# Substitutions in a nanobody against acylphosphatase

The target is acylphosphatase from the Parcubacteria group.

Target sequence: MRKRVKIRVFGRVQGVFFRTNAKTLAQELALSGWVRNKPDGSVGIEVEGDVTALSQFFDWCKQGTRYAKVERIESQEIPCEYSKDFCIL

Starting nanobody, numbered sequentially rather than by an antibody scheme: QVQLQESGGGLVQPGGSLRLSCAASGSISGINLYGWYRQAPGKQRELVAAITSGGYEVYADSVKGRFTISRDNAKNTVYLQMNSLKPEDTAVYYCTALDLYSGARYWGQGTQVTVSS

Predicted complex (target, then binder):
Amino acid sequence: MRKRVKIRVFGRVQGVFFRTNAKTLAQELALSGWVRNKPDGSVGIEVEGDVTALSQFFDWCKQGTRYAKVERIESQEIPCEYSKDFCIL
Amino acid sequence: QVQLQESGGGLVQPGGSLRLSCAASGSISGINLYGWYRQAPGKQRELVAAITSGGYEVYADSVKGRFTISRDNAKNTVYLQMNSLKPEDTAVYYCTALDLYSGARYWGQGTQVTVSS
């Protein structure tokens, strides 16, 4: 089953390789979407693909990198866009 | 540190089968994902298949239905079963392991697969 999820990751999550590792995992899981730093210090993500792959991706977001401190995550299902690639914006 | 050792490559006729193995050793408890990449001469390295610690499998479109990735946790070994091989599958196949907490990615030395008449 295919879904698209909007995720916002809060904490010490910028400048800690979070976006790079998110892209790596998304590509390995055949997920599409994007990741970007937000002006408030959070990381914004849209990610689309198989729900099992999304669950694996979401679980990683909770942990983050060893340099990160993930304090809170918000998520919301949104309509699919049927995008093909995962990009850092 | 993680060490990966591939085996099982070789020469095979079109339509044939091969099974690649990747034995993992070292600090492997933190690995999130194992995968197989391949690189043909003059081409970029491309993902073939991956398997997560939770058992989720991913395949490139070019190998779906022909290749199967699996793992044996007791042996710390990842397998790639390659059926219905085609000349375009000719490449060096690399095992990879990804630790997303540390950001480390590990590679094996590669094993040659040649599909030719």
């Amino acid at each position: 089953m295919r879904k698209r999820v909007k995720i916002r990751v809060f904490g010490r999550v910028q400048g800690v390789f979070f976006r790079t590792n998110a892209k790596t995992l998304a590509q390995e899981l055949a997920l599409s979407g994007w990741v970007r730093n937000k002006p408030d210090g959070s990381v914004g993500i849209e990610v689309e693909g198989d729900v099992t792959a999304l669950s694996q991706f979401f679980d990683w977001c909770k942990q983050g990198t060893r340099y990160a401190k993930v304090e809170r995550i918000e998520s919301q299902e949104i309509p699919c866009e049927y995008s093909k690639d995962f990009c850092i914006l | 540190q993680v060490q990966l050792q591939e085996s099982g490559g070789g020469l095979v006729q079109p339509g044939g089968s091969l099974r690649l193995s990747c034995a993992a050793s070292g600090s492997i408890s933190g690995i999130n994902l194992y995968g197989w990449y391949r690189q043909a001469p003059g081409k970029q390295r491309e993902l073939v298949a991956a398997i997560t610690s939770g058992g989720y499998e991913v395949y490139a479109d070019s190998v779906k239905g022909r290749f199967t990735i699996s793992r044996d946790n007791a042996k710390n070994t990842v397998y790639l079963q390659m059926n219905s091989l085609k000349p375009e599958d000719t490449a060096v196949y690399y095992c990879t392991a990804l630790d997303l907490y540390s950001g480390a990615r590990y590679w094996g030395q590669g094993t040659q697969v040649t599909v030719s008449s």

All structures and changes in binding described here are predictions, not measurements.

## Step 1: Tyr101Leu

Tyr101Leu, in the binder's CDR3, is disfavored by the calculation. Tyr101 lies against target Gln63, Thr65 and Arg66, and its backbone hydrogen-bonds to that of Arg66. The leucine variant has no reliably modelled binding mode, which suggests that this target loop suits a broad ring better than a branched aliphatic group. The starting design remains the parent sequence.

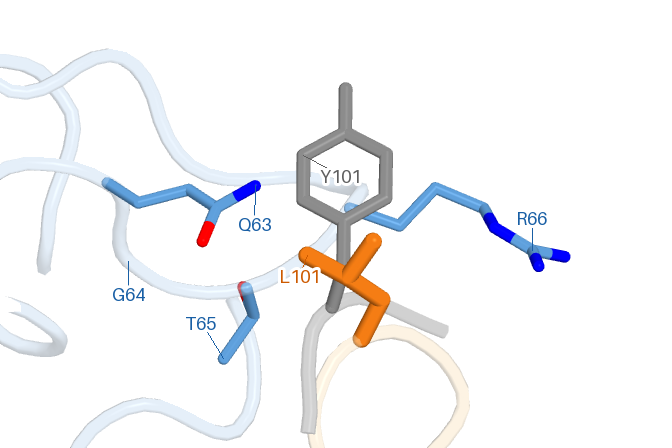
Tyr101Leu beside target Gln63 to Arg66, with the old side chain in gray, the new one in orange and target residues in blue. Throughout, dashed lines are the polar contacts of just the one model drawn; a bond that most other predictions lack is treated as absent in the text.

## Step 2: Val58Trp

Predicted binding is weaker with Val58Trp in CDR2, and the substitution is dropped. Val58 makes a nonpolar contact with target Leu29. With tryptophan the complex cannot be placed confidently, possibly because the indole needs more room than this spot offers.

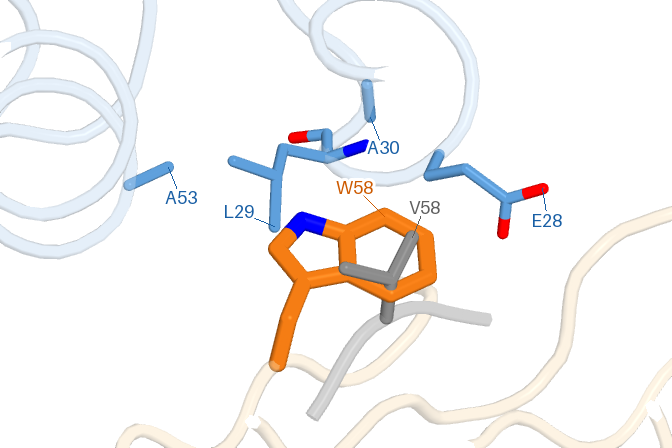
Val58Trp with target Glu28, Leu29, Ala30 and Ala53.

## Step 3: Ser102Tyr

Ser102Tyr in CDR3 is predicted to be beneficial and enters the parent sequence. Serine only grazes target Arg66, whereas tyrosine rests against it, plausibly because an aromatic ring offers a good surface for a long arginine side chain. In CDR2, binder Thr52 and Tyr56 also gain packing against target Gln56.

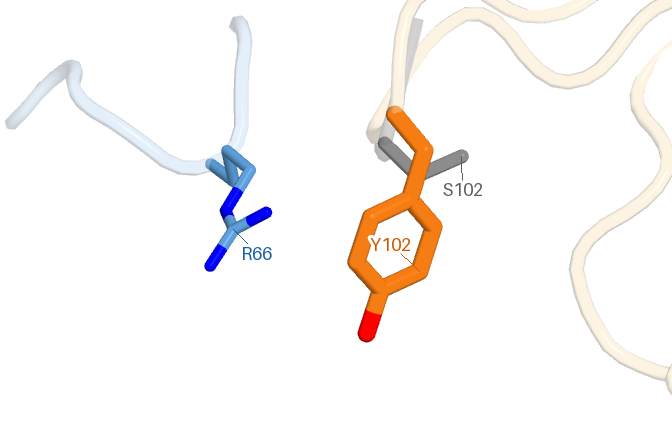
Ser102Tyr next to target Arg66.

## Step 4: Thr52Ser + Leu100Glu + Tyr101Phe

Thr52Ser + Leu100Glu + Tyr101Phe, spanning CDR2 and CDR3, is far inferior by the score and is discarded. In the parent sequence, binder Thr52 hydrogen-bonds to target Gln56, Leu100 sits against target Asn21, Thr24, Leu25 and Trp60, and Tyr101 covers the target's Arg66 loop. The variant yields no dependable pose. A carboxylate beside Leu25 and Trp60 is a reasonable suspect, but this step cannot separate the three substitutions.

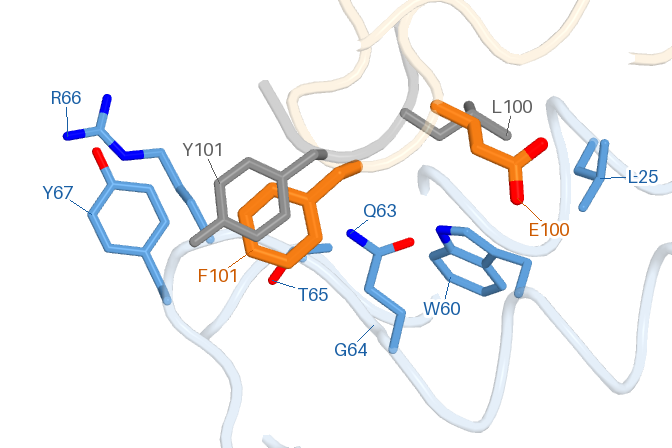
Leu100Glu and Tyr101Phe laid onto the earlier design's pose, with target Leu25, Trp60 and Gln63 to Tyr67.

## Step 5: Leu100Gln

Leu100Gln alone makes predicted binding much weaker, so leucine stays. Its contacts include the hydrophobic target residues Leu25 and Trp60, and with glutamine the binding geometry becomes uncertain. Because glutamine is uncharged and similar in size, polarity itself appears to be costly at this CDR3 position.

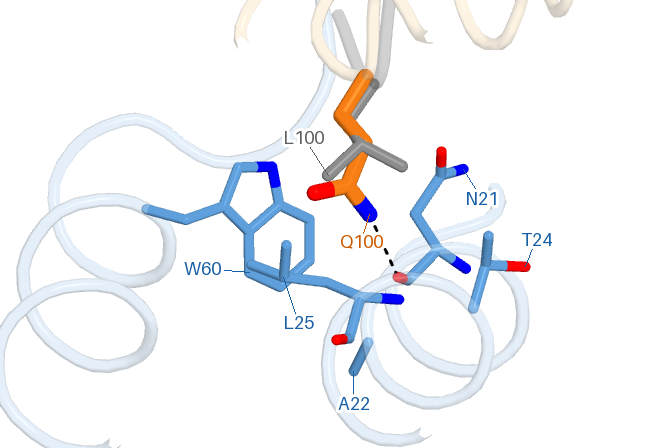
Leu100Gln among target Asn21, Thr24, Leu25 and Trp60.

## Step 6: Tyr101Trp

The calculation favors Tyr101Trp, which joins Tyr102 in the parent sequence. Tryptophan preserves the backbone hydrogen bond to target Arg66 and the packing against Gln63, Thr65 and Arg66, and it also reaches Gly64. The larger ring probably covers the loop more fully, consistent with the loss seen for the smaller leucine.

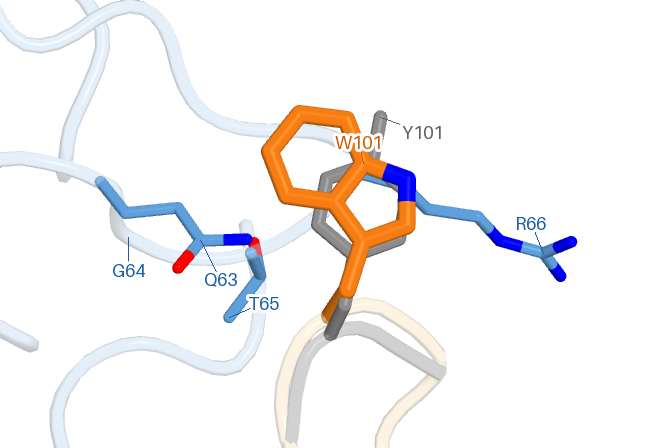
Tyr101Trp against target Gln63, Gly64, Thr65 and Arg66.

## Step 7: Tyr56Val

The CDR2 variant Tyr56Val is expected to be a weaker binder and is not kept. Tyr56 spans target Leu29, Asp50, Thr52, Ala53 and Gln56 and hydrogen-bonds to Asp50. Valine reaches only the target's Thr52 and Gln56, so it seems too short to bridge this patch.

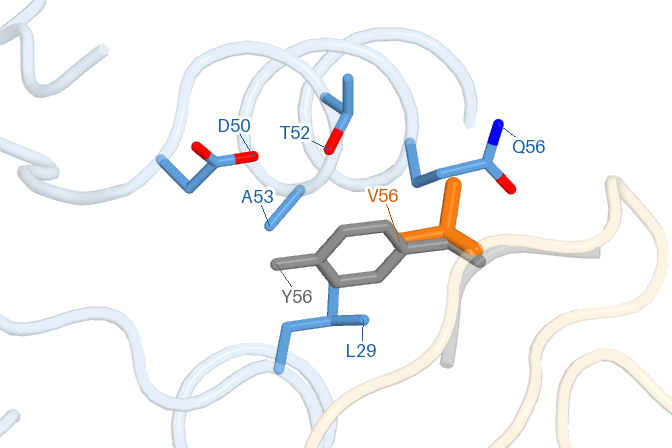
Tyr56Val with target Leu29, Asp50, Thr52, Ala53 and Gln56.

## Step 8: Trp101Glu

Trp101Glu is predicted to be strongly deleterious, and tryptophan is retained. Glutamate keeps the backbone hydrogen bond and packing with target Arg66 but gives up Gln63, Gly64 and Thr65. Elsewhere, binder Tyr56 loses its packing against target Asp50, and Leu100 its backbone hydrogen bond to target Asn21. A negative charge near the arginine apparently cannot replace broad coverage of the loop.

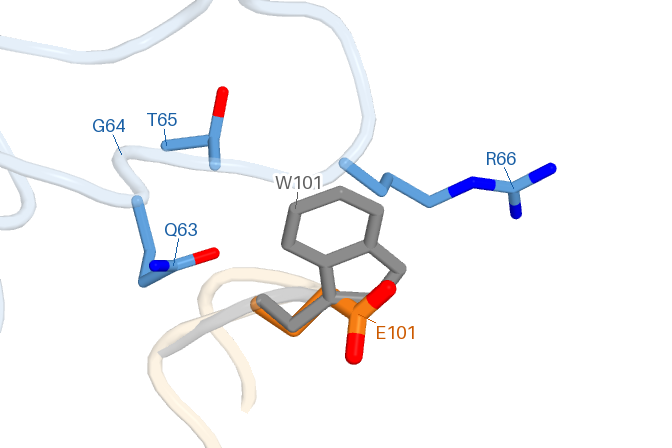
Trp101Glu beside target Gln63 to Arg66.

## Step 9: Leu33Lys + Thr52His + Tyr56Phe

Leu33Lys + Thr52His + Tyr56Phe, in CDR1 and CDR2, is heavily disfavored by the calculation and is set aside. Beforehand, binder Leu33 contacts target Glu28, while binder Thr52 and Tyr56 hydrogen-bond to target Gln56 and Asp50, respectively. No trustworthy pose emerges, even though lysine could in principle pair with Glu28. The added charge, the bulkier histidine and the missing hydroxyl arrive together, so none can be singled out.

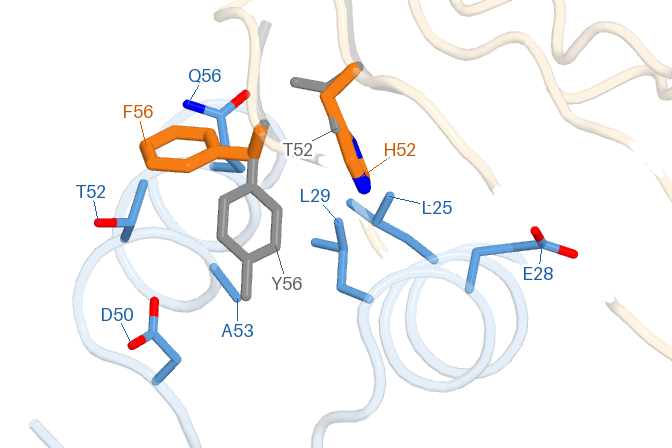
Tyr56Phe and Thr52His laid onto the earlier design's pose, with target residues including Leu29, Asp50 and Gln56.

## Step 10: Leu100Lys

With Leu100Lys, predicted binding is far weaker, and the parent sequence stands. Leu100 nestles against target Asn21, Leu25 and Trp60, with a backbone hydrogen bond to Asn21. The lysine variant cannot be positioned with confidence. Taken with the glutamine result, this suggests that the site needs a nonpolar side chain and that lysine's hydrocarbon stem does not offset its charged tip.

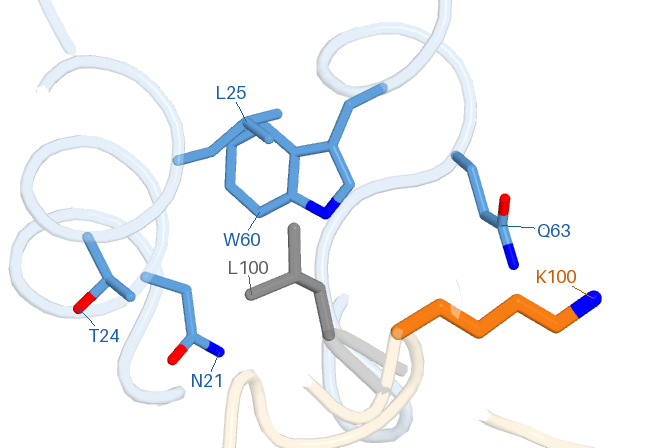
Leu100Lys among target Asn21, Thr24, Leu25, Trp60 and Gln63.

## Step 11: Gly54Tyr

Gly54Tyr in CDR2 is inferior by the score, so glycine stays. Glycine makes only marginal contact with target Gln56, while tyrosine packs against it. The contacts therefore do not explain the result. One possibility is that the loop relies on backbone angles that glycine adopts more easily.

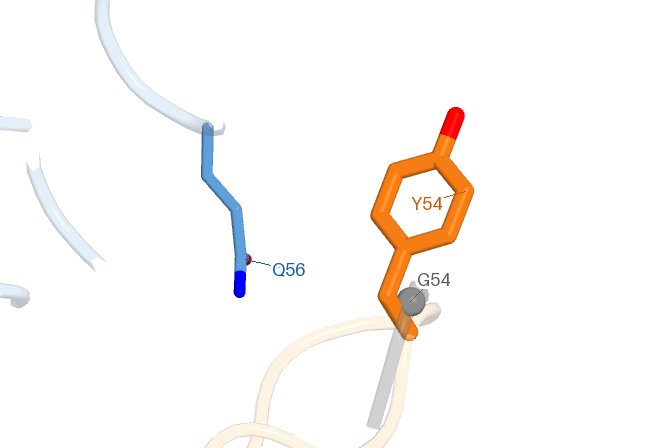
Gly54Tyr next to target Gln56.

## Step 12: Gly103Leu

Gly103Leu in CDR3 is predicted to be roughly neutral and is not carried forward. Glycine just brushes target Asn21, whereas leucine reaches target Phe17, Thr65 and Tyr67. However, binder Leu100 loses its backbone hydrogen bond to Asn21, and the gain and loss may cancel.

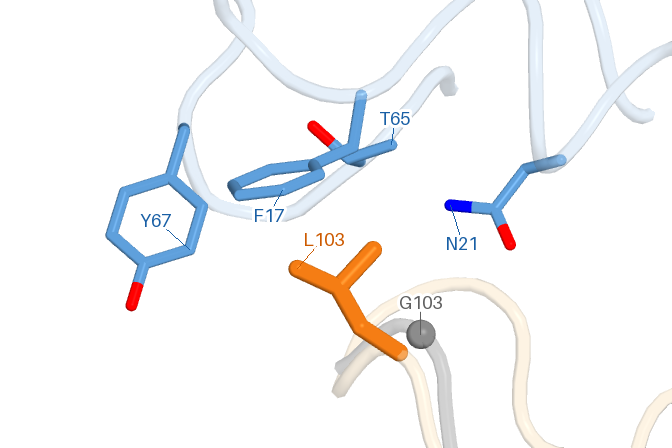
Gly103Leu with target Phe17, Asn21, Thr65 and Tyr67.

## Step 13: Arg105Leu

The CDR3 variant Arg105Leu is expected to be a much weaker binder and is rejected. Arg105 forms a salt bridge with target Glu28, which leucine hardly reaches. Binder framework residue Leu47 picks up a contact with Glu28, but Tyr56 loses packing against target Asp50, Trp101 loses target Gly64, and Leu100 loses its hydrogen bond to target Asn21. The salt bridge may thus help seat the wider interface.

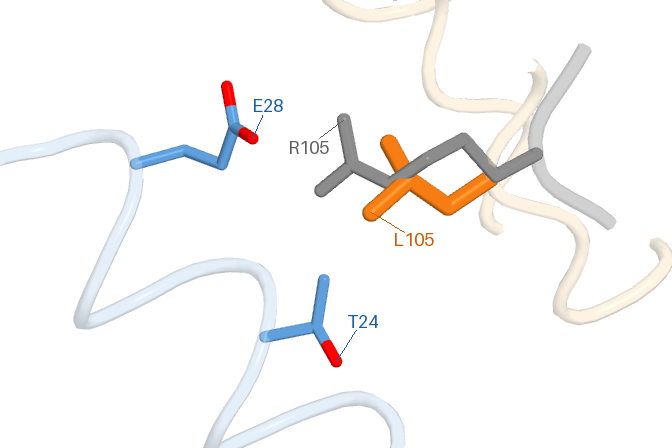
Arg105Leu near target Thr24 and Glu28.

## Step 14: Gly103Ser

Predicted binding is stronger with Gly103Ser, which becomes part of the parent sequence. Serine turns glycine's glancing contact with target Asn21 into a hydrogen bond. Unlike leucine at this position, it leaves the bond between binder Leu100 and Asn21 intact. A small polar group seems able to add an interaction without disturbing its neighbors.

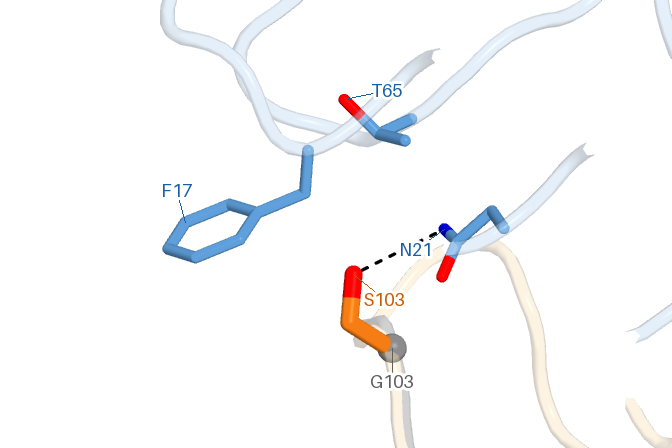
Gly103Ser with target Phe17, Asn21 and Thr65.

## Step 15: Leu33Val + Thr52Ala + Glu57Ile

Leu33Val + Thr52Ala + Glu57Ile is superior by the score, and all three substitutions are carried forward. In CDR1, Val33 maintains the contact with target Glu28. In CDR2, Ala52 gives up threonine's hydrogen bond and packing with target Gln56 and only skims that residue and Leu29. Binder position 57 has no persistent target contact before or after.

Meanwhile, binder Gly54 gains a backbone hydrogen bond to target Gln56, Val58 gains packing against target Ala30, and Tyr56 loses its hydrogen bond to target Asp50. Smaller side chains may let CDR2 settle differently, but no single substitution can be credited.

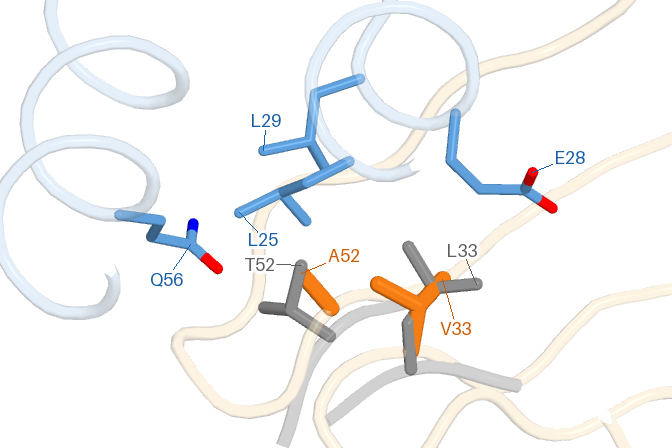
Leu33Val and Thr52Ala with target Leu25, Glu28, Leu29 and Gln56.

## Step 16: Arg105Gly

The calculation strongly disfavors Arg105Gly, and arginine is kept. Glycine makes no lasting target contact, so the salt bridge to target Glu28 disappears, along with binder Leu98's packing against that residue. Both leucine and glycine incur large penalties here, pointing to the missing charge pair as the shared cause.

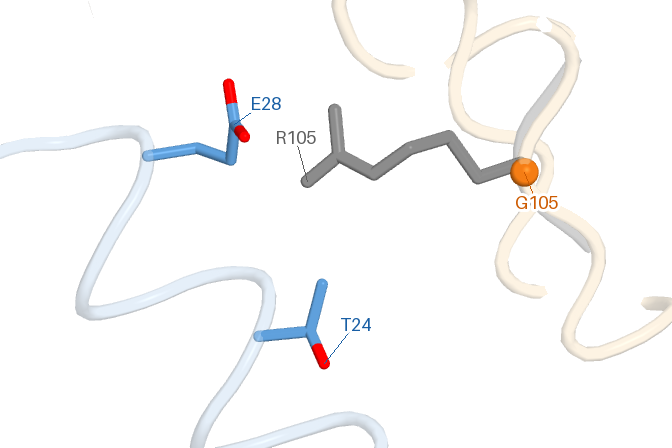
Arg105Gly near target Thr24 and Glu28.

## Step 17: Asp99Leu

Asp99Leu in CDR3 leaves predicted binding essentially unchanged and is not adopted. Neither side chain engages the target consistently, which probably explains why such different chemistry matters so little right beside the sensitive binder Leu100.

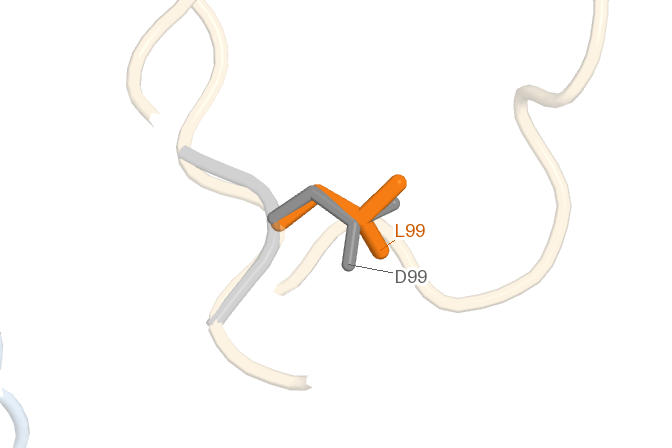
Asp99Leu, with no target residue close enough to be drawn.

## The resulting design

The best design is the parent sequence established in step 15, and it is expected to be a much stronger binder than the starting nanobody. It carries Leu33Val + Thr52Ala + Glu57Ile + Tyr101Trp + Ser102Tyr + Gly103Ser, and its interface is modelled with confidence.

Final sequence: QVQLQESGGGLVQPGGSLRLSCAASGSISGINVYGWYRQAPGKQRELVAAIASGGYIVYADSVKGRFTISRDNAKNTVYLQMNSLKPEDTAVYYCTALDLWYSARYWGQGTQVTVSS

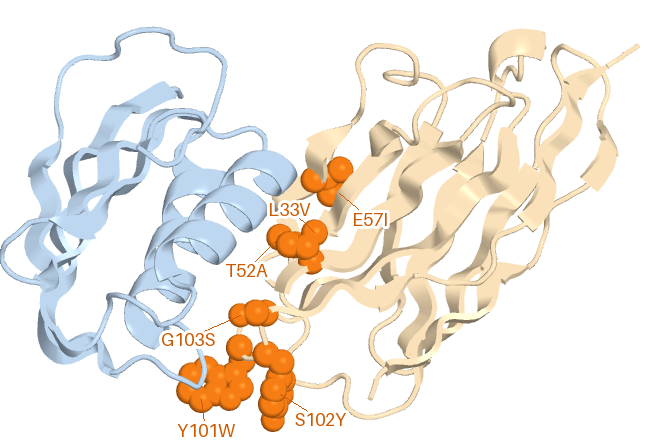
The whole final complex, with the target in pale blue, the binder in pale orange and side chains that differ from the start as orange spheres.

## What this target wants from a binder

The predictions favor three anchors in CDR3: a nonpolar leucine at 100 against target Leu25 and Trp60, a large aromatic at 101 across the target's Gln63 to Arg66 loop, and an arginine at 105 paired with target Glu28. Tryptophan is the best residue tried at 101. Further predicted gains come from Tyr102 against target Arg66 and from the small, polar Ser103 bonding to target Asn21. Binder Val33, Leu98 and framework Tyr37 also surround Glu28, with Tyr37 supplying a hydrogen bond, although positions 37 and 98 are untested.

In CDR2, the calculation prefers the reach of tyrosine at 56, a compact valine at 58 by target Leu29 and Ala30, and glycine at 54 by target Gln56. Binder Val33, Ala52 and Ile57 are supported only as a set.

The substitutions to avoid, by these predictions, are polar or charged residues at 100, leucine or glutamate at 101, loss of the positive charge at 105, a short side chain at 56, and bulky rings at 54 or 58. Extra hydrophobic surface alone is not enough, since leucine at 99 or 103 brings no predicted gain.